How can a protein grip a patch of helices and loops where greasy methionines lie among charged arginine and lysine side chains? It has to cover the nonpolar surface while leaving those charges water or a partner. Here the target is an HPr family phosphocarrier protein from Collinsella intestinalis, and the binder is a nanobody. Every structure and binding effect below is predicted, not measured.

Target: MVSDKATLVNPQGLHMRPAGLFASTMGKFASEVTVVAPDKEVNGKSPMALMAAGIPCGTEVEVKCDGADEKEALAAAIELIKSGLGE

Starting nanobody: EVQLVESGGGLVQPGGSLRLSCAASGRGVDKFSLAWFRQAPGQEREFVAGIENLGGSTLYADSVRGRFTNSRDNSKNTLYLQMNSLRAEDTAVYYCAAILFDSDDDDDEFDLEEYWGQGTLVTVSS

In silico complex, binder last:
Amino acid sequence: MVSDKATLVNPQGLHMRPAGLFASTMGKFASEVTVVAPDKEVNGKSPMALMAAGIPCGTEVEVKCDGADEKEALAAAIELIKSGLGE
Amino acid sequence: EVQLVESGGGLVQPGGSLRLSCAASGRGVDKFSLAWFRQAPGQEREFVAGIENLGGSTLYADSVRGRFTNSRDNSKNTLYLQMNSLRAEDTAVYYCAAILFDSDDDDDEFDLEEYWGQGTLVTVSS
């Protein structure tokens, strides 16, 4: 298992399309992906769960990846967050 | 094409209750996740409650947990949102959405498919 932290920089945070983009990208990896925010852990492959968590712009999250491709999954997740999730 | 019809909105006093309904129809609607969103004046549309397709658990925004309850009738395409202990901050237009987050047939591109109802106004005021 590997993990790293990143801060959401896109204006909408993990809203509708950003949440869907994140979950779709993570779905391409075999590893389990967990997004950790204050007071909750969220399945990073579930766009509905990401939206329900209500994680706004400016929040620092920890992404945990556990599986055969965990390093690749983590790198992709962090790059998505740093790039602004398509915004 | 999915069609969504919300109903049940209205004016209610703080502490009161309302039940919203969302009738979903159309070809392929069973593949879609169904969710409630709301939009207050001057704010972005926010998630309220939803259910993932294929019998997933109901998920709630923290602001409504314990006060709002999703339920289904025996028809799998109709959702109800029971709203109890209503507060002024619950005032918004409530929208039902059908969402397919993982459209197939595009080779490399993420594609979001979403359908929205016209909304039903809930006003919580004394």
């Amino acid at each position: 298992m590997v993990s790293d932290k990143a801060t959401l920089v896109n204006p909408q945070g993990l809203h509708m399309r950003p949440a869907g983009l994140f979950a779709s990208t993570m779905g391409k990896f075999a590893s389990e992906v967990t997004v950790v925010a204050p007071d909750k852990e969220v399945n990073g492959k579930s766009p509905m769960a990401l939206m329900a968590a209500g994680i706004p712009c400016g929040t620092e999250v920890e992404v945990k990846c556990d599986g055969a491709d965990e390093k690749e999954a983590l790198a992709a997740a962090i790059e998505l967050i740093k790039s602004g999730l398509g915004e | 094409e999915v069609q969504l019809v919300e109903s049940g909105g209205g004016l209610v006093q703080p502490g009161g209750s309302l039940r919203l309904s969302c009738a979903a129809s159309g070809r392929g609607v069973d593949k879609f996740s169904l969710a409630w969103f709301r939009q207050a004046p001057g704010q972005e549309r926010e998630f309220v409650a939803g259910i993932e397709n294929l019998g997933g658990s109901t998920l709630y925004a923290d602001s409504v947990r314990g006060r709002f309850t999703n339920s289904r009738d025996n028809s799998k395409n109709t959702l109800y949102l029971q709203m109890n202990s209503l507060r002024a901050e619950d005032t918004a237009v409530y929208y039902c959405a059908a969402i397919l987050f993982d459209s197939d047939d595009d080779d490399d591109e993420f594609d979001l498919e979403e359908y929205w109802g016209q909304g039903t106004l809930v006003t919580v005021s004394s």

Numbering is sequential along each chain, not by an antibody scheme. Residues belong to the binder unless called the target's. Each variant is built on, and compared with, the best design so far: the template.

## Variant 1

Q: In CDR3, I99 rests against target M16 and L112 against target R17. What are I99V and L112Y predicted to do to binding?

A: Likely nothing, so the template stays. Y112 reaches both target residues and S103 gains a hydrogen bond to target S24, but V99 only grazes target M16. Gains and losses may cancel.

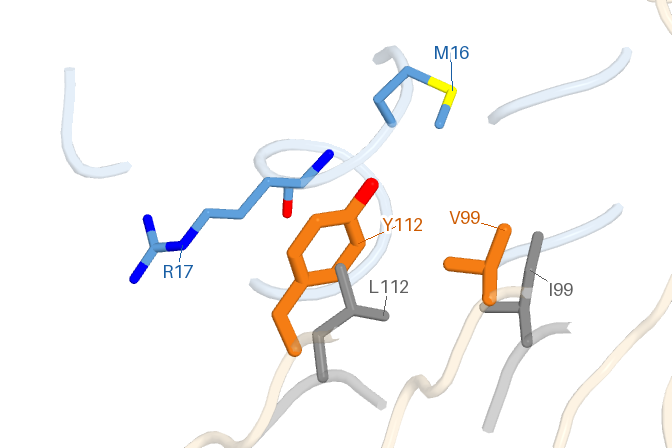
I99V and L112Y beside target M16 and R17, with old side chains gray, new ones orange and target residues blue. Dashes in these pictures mark polar contacts in a single prediction; the text follows the consensus of the predictions, so the two can differ.

## Variant 2

Q: I99 and E114 both contact target M16. Is the I99L, E114D variant predicted to bind more weakly or more strongly?

A: Probably neither, and it is set aside. Both new residues merely brush target M16, while D108 gains a salt bridge to target K28. Close contact from these positions seems dispensable.

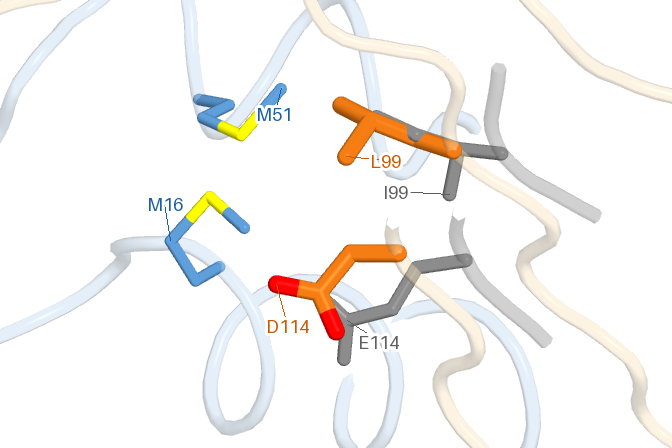
I99L and E114D with target M16 and M51.

## Variant 3

Q: L34 grazes target M48, E52 touches it and hydrogen-bonds to target S46, and F110 covers target R17, G20, L21 and S24. Could you tell me whether L34V, E52Y and F110H improve the computed affinity?

A: No, predicted affinity drops sharply, and the template stands. No reliable pose emerges, so the contacts cannot show which substitution is responsible.

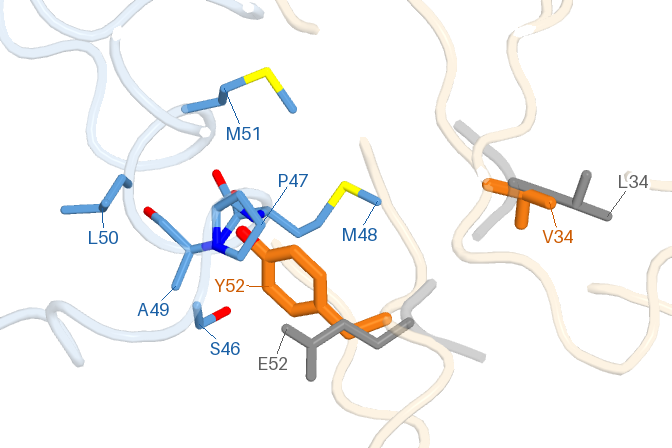
E52Y and L34V, laid onto the earlier pose, near target S46, P47 and M48.

## Variant 4

Q: L54, D105 and E113 have no lasting hold on the target. What are L54K, D105S and E113Y expected to do to binding?

A: Likely nothing, so none is kept. Framework F37 loses target M51, but the new side chains stay off the target, which may explain why shedding negative charge matters so little.

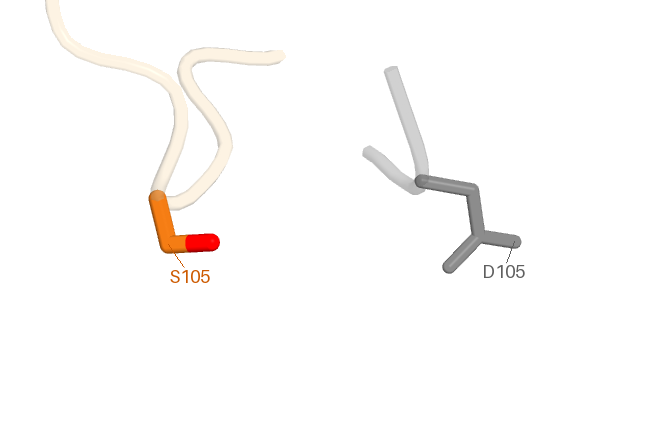
D105S, with the old binder laid onto the new pose and no target residue close enough to draw.

## Variant 5

Q: E52 bonds to target S46, L59 lies on target M48 and A49, and L112 meets target R17. With E52D, L59I and L112M, would modelled binding be weaker or stronger?

A: Roughly equal, most likely; the template remains. I59 keeps leucine's contacts and M112 adds target M16. The shorter D52 loses the hydrogen bond, so that bond appears replaceable.

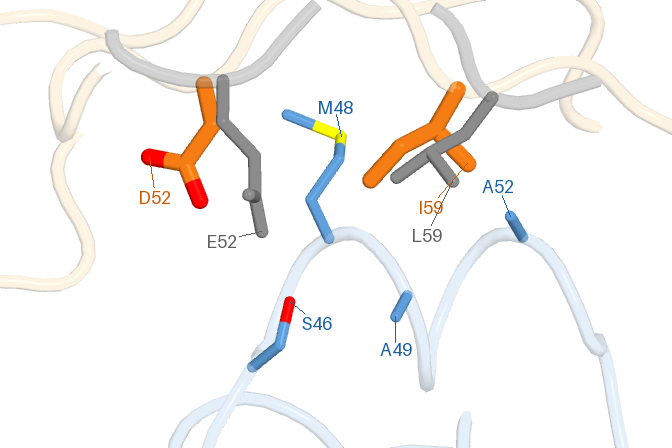
L59I and E52D near target S46, M48 and A49.

## Variant 6

Q: F101 contacts target G20, P47 and M51, and F110 spans the target helix from R17 to S24. Do F101L and F110W improve predicted affinity?

A: No, modelled affinity falls, and both are dropped. L101 shifts toward target A23 and S24, W110 loses target R17, and target M51 slips away from positions 37, 47 and 101. Glycine leaves a flat spot on a helix, and the original rings may fit best around target G20.

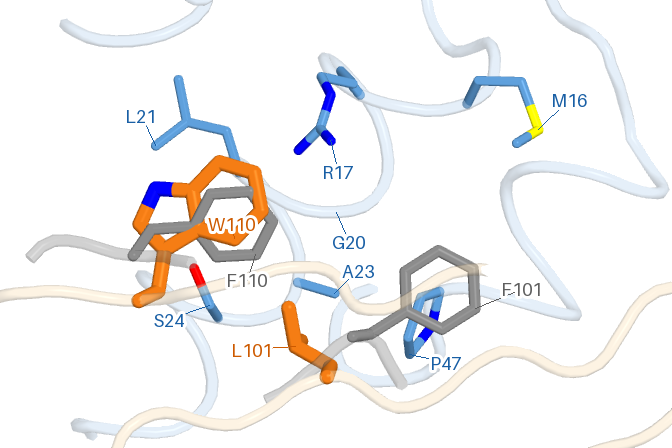
F110W and F101L around target R17, G20, S24 and P47.

## Variant 7

Q: D30 has no steady partner, while L59 in CDR2 touches target M48 and A49. What are D30S and L59F predicted to do to binding?

A: Likely enhance it, and this variant becomes the template. S30 stays off the target and F59 keeps the same partners. The broader ring may cover them better, though the two substitutions are not tested separately.

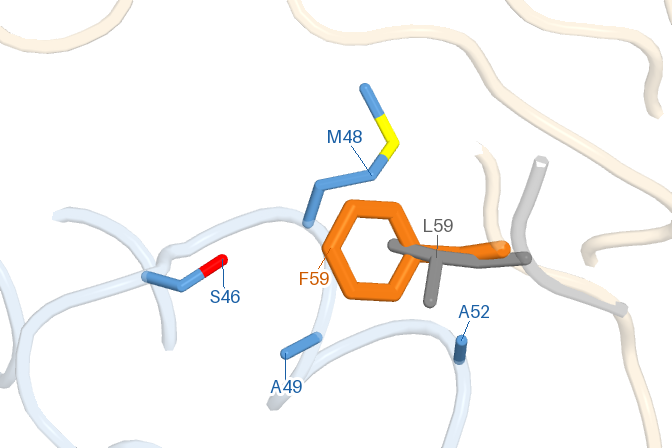
L59F beside target M48 and A49.

## Variant 8

Q: G50 grazes target M48, D102 grazes target S24, and L112 now contacts target M16 and R17. Would G50M, D102N and L112E be expected to weaken or strengthen binding?

A: Weaken it greatly, most likely; the template holds. No dependable pose is found. Methionine may crowd the space glycine leaves, or glutamate may suit the greasy contact poorly.

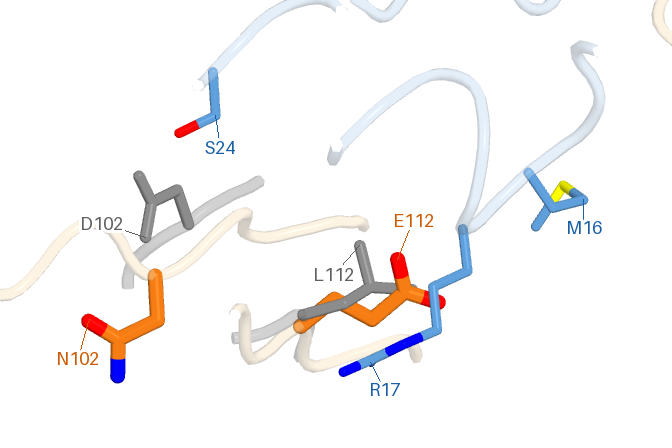
L112E and D102N near target M16, R17 and S24.

## Variant 9

Q: F110 covers target R17, G20, L21 and S24, and E114 touches target M16. Can you say whether F110W and E114V raise predicted affinity?

A: No, computed affinity declines, so neither is kept. V114 retains its partner, but W110 loses target S24. Both tryptophan variants give up one end of the patch, suggesting a poorer fit for the larger ring.

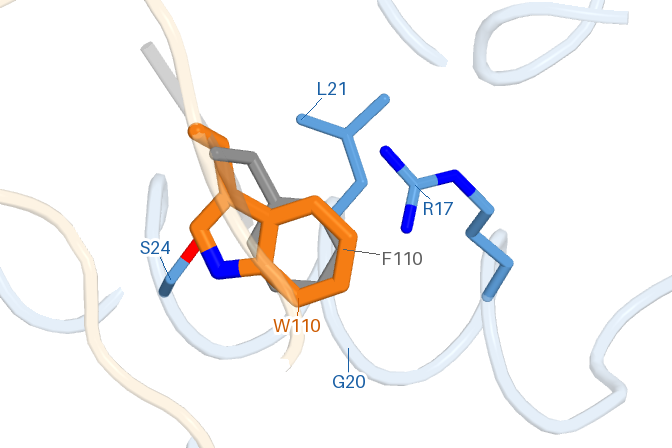
F110W against target R17, G20, L21 and S24.

## Variant 10

Q: E52 meets target S46 and M48, F101 meets target G20 and P47, and D102 brushes target S24. What might E52Y, F101M and D102L do to modelled binding?

A: Likely diminish it severely; the template is unchanged. M101 keeps its partners and L102 has none, while Y52 trades both of its own for target P47. Tyrosine may be too bulky here, as variant 3 also hints.

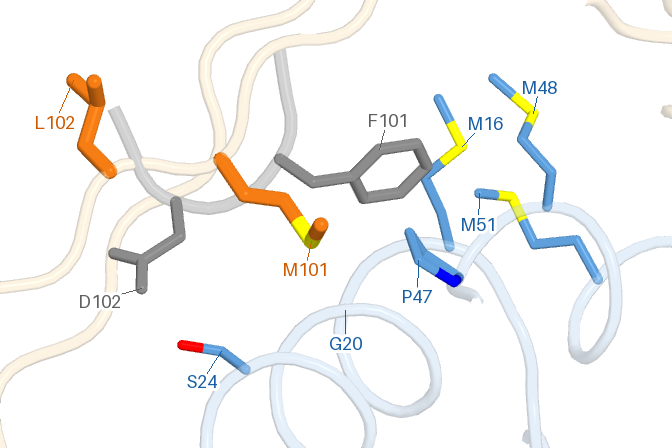
F101M and D102L near target G20, S24 and P47.

## Variant 11

Q: F59 lies on target M48 and A49, F110 along target R17 to S24, and L112 on target M16 and R17. Is the F59I, F110I, L112Y variant expected to bind more weakly or more strongly?

A: More weakly, most likely, so it is discarded. Positions 59 and 112 keep their partners, but I110 reaches only target G20 and L21, and D62 loses its salt bridge to target K40. Removing two rings plausibly costs coverage.

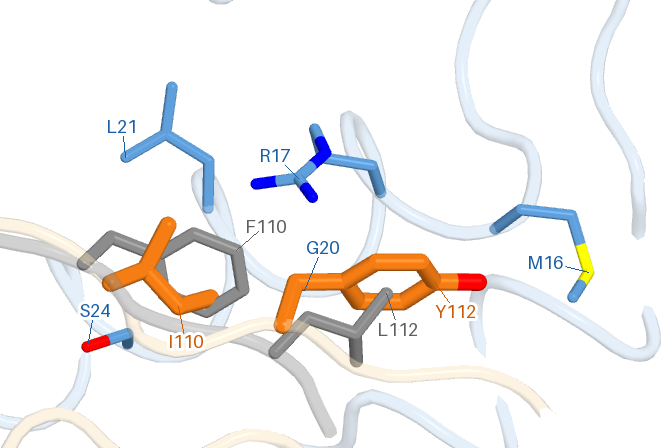
F110I and L112Y by target M16, R17, G20 and L21.

## Variant 12

Q: D102 skims target S24, and L112 contacts target M16 and R17. Do D102F and L112I improve the computed affinity?

A: No, predicted affinity is steady, and the template stays. F102 finds no lasting partner, while I112 preserves both contacts, as expected of a similar nonpolar side chain.

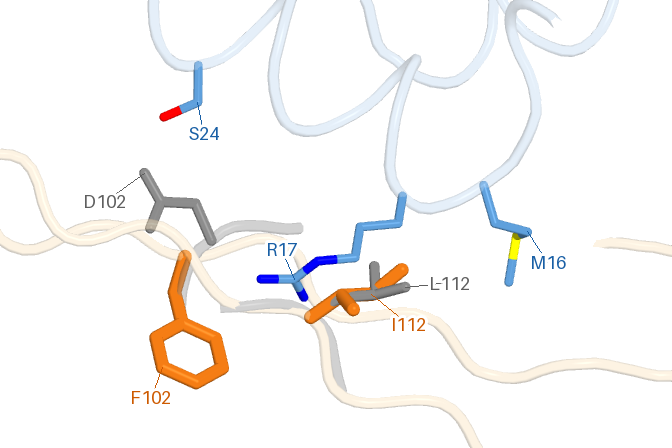
L112I and D102F near target M16, R17 and S24.

## Variant 13

Q: I99 touches target M16, and F101 touches target G20 and P47. What are I99P and F101S expected to do to binding?

A: Likely diminish it greatly, so neither carries forward. P99 moves to target M51, S101 loses contact, and F110 lets go of target R17 and G20. Proline's constrained backbone and the missing ring may together reshape CDR3.

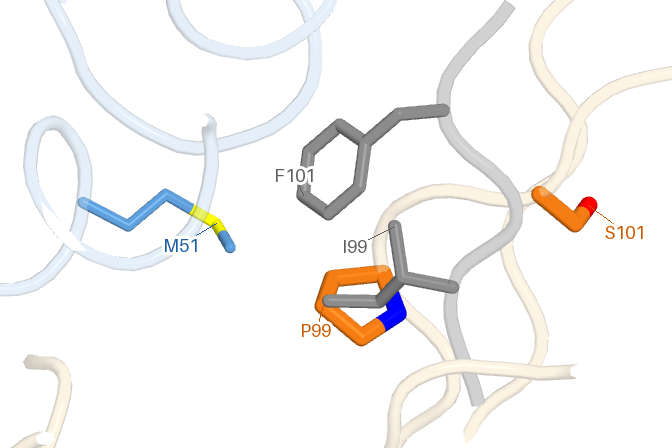
I99P and F101S near target M51, with the old binder laid onto the new pose.

## Variant 14

Q: F101 covers target G20 and P47, and L112 covers target M16 and R17. Is the variant with F101L and L112D predicted to bind more weakly or more strongly?

A: More weakly, by prediction; the template remains. L101 holds only target P47, and D112 detaches despite its charge complementing arginine. Position 112 probably needs nonpolar bulk more than charge, though F101L may share the cost.

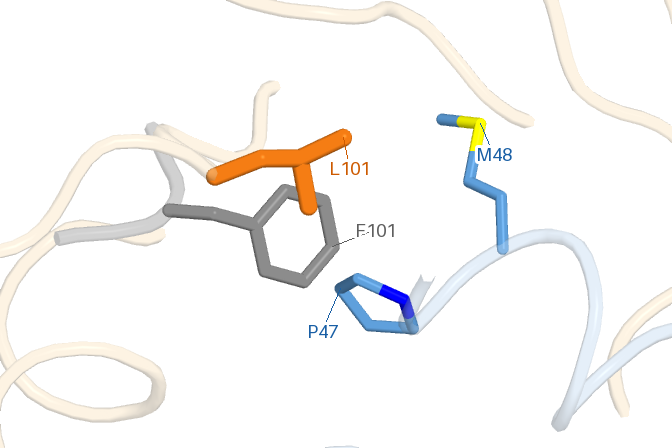
F101L near target P47 and M48, with the old binder laid onto the new pose.

## Variant 15

Q: S33 in CDR1 grazes target M48, while S103 and D107 lack steady partners. Could you tell me whether S33D, S103L and D107T improve modelled affinity?

A: Yes, predicted affinity improves, making this the template. D33 settles against target M48, L103 reaches target S24 and K28, and F110 gains a backbone hydrogen bond to target R17; T107 stays free. Leucine may extend the interface along lysine's hydrocarbon stem, but the credit cannot be divided.

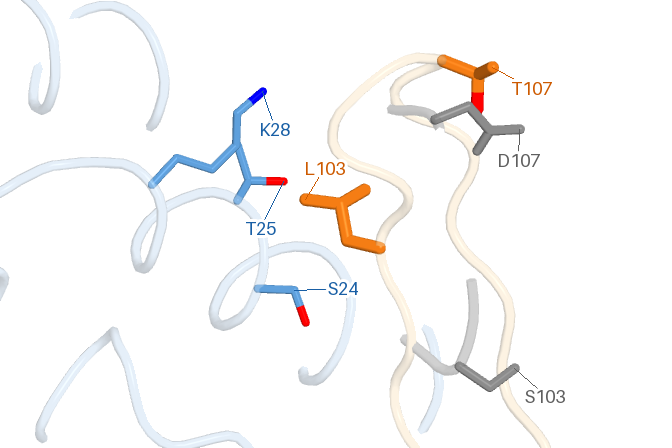
S103L and D107T near target S24, T25 and K28, with the old binder laid onto the new pose.

## Variant 16

Q: S57 has no stable contact, and F59 rests on target M48 and A49. What should S57T and F59L do to predicted binding?

A: Likely diminish it, so the template is retained. T57 stays off the target, and L59 keeps the same partners. Together with variant 7, this suggests that the ring covers them better.

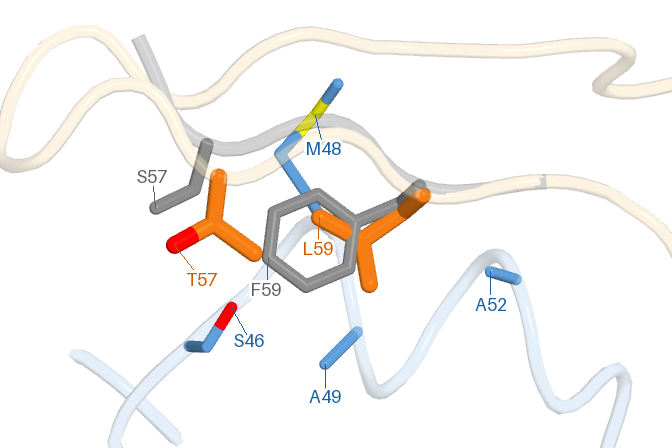
F59L and S57T near target S46, M48 and A49.

## Variant 17

Q: D33 contacts target M48, G50 skims it, and I99 touches target M16. Are D33R, G50V and I99V predicted to give weaker or stronger binding?

A: Much weaker, most likely; none is kept. R33 and V50 both press on target M48, which framework F47 loses. V99 keeps its partner and was tolerated in variant 1, so crowding around target M48 is a plausible cause.

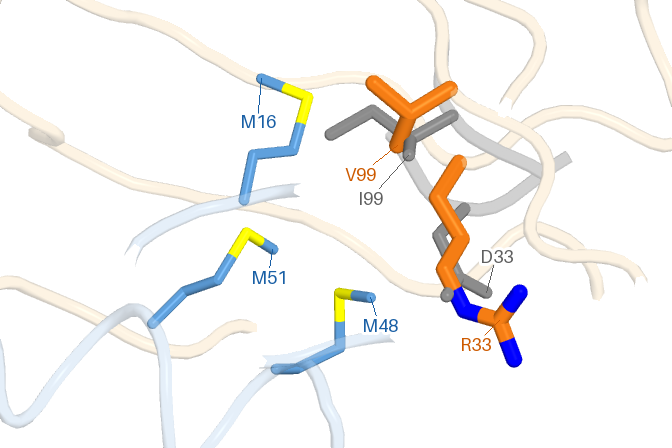
I99V and D33R with target M16, M48 and M51.

## Variant 18

Q: Neither K31 nor D102 now holds the target steadily. Do K31R and D102E improve predicted affinity?

A: No, modelled affinity is steady, and the template stands. Both keep their charge and remain off the target, presumably changing little.

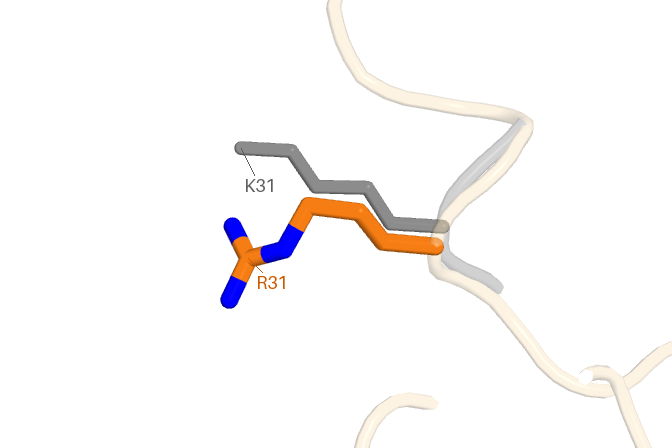
K31R, with no target residue close enough to draw.

## What the target wants

Variant 15 is the best overall, carrying D30S, S33D, L59F, S103L and D107T. It is predicted to bind far better than the start, with moderate confidence in the modelled interface.

Its sequence: EVQLVESGGGLVQPGGSLRLSCAASGRGVSKFDLAWFRQAPGQEREFVAGIENLGGSTFYADSVRGRFTNSRDNSKNTLYLQMNSLRAEDTAVYYCAAILFDLDDDTDEFDLEEYWGQGTLVTVSS

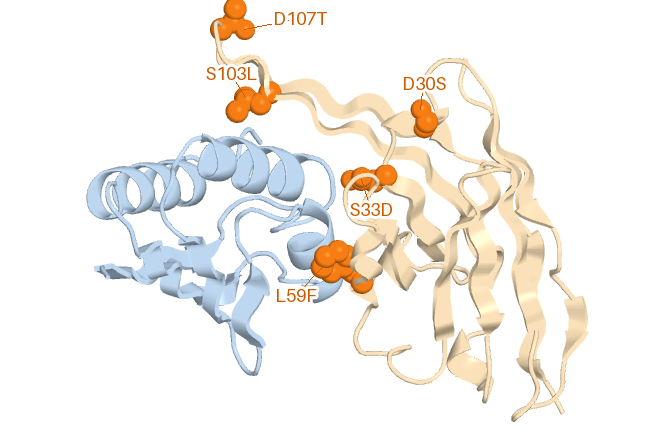
The final complex, target pale blue and binder pale orange, with side chains changed from the start as orange spheres.

The predictions favor phenylalanine at 59 over target M48 and A49, at 101 over target G20 and P47, and at 110 along target R17 to S24. Framework F47 covers target M48, M51 and A52. F37, I99 and a large uncharged residue at 112 surround target M16, and leucine at 103 appears to suit target S24 and K28.

Among polar residues, the models favor D33 beside target M48 and an acid at 52 near target S46, while D62 and D108 pair with target K40 and K28.

They disfavor replacing the three phenylalanines at 59, 101 and 110, adding bulk at 50, or placing arginine at 33, tyrosine at 52, proline at 99 or an acid at 112. Each warning is an inference, because every substitution was tested alongside others.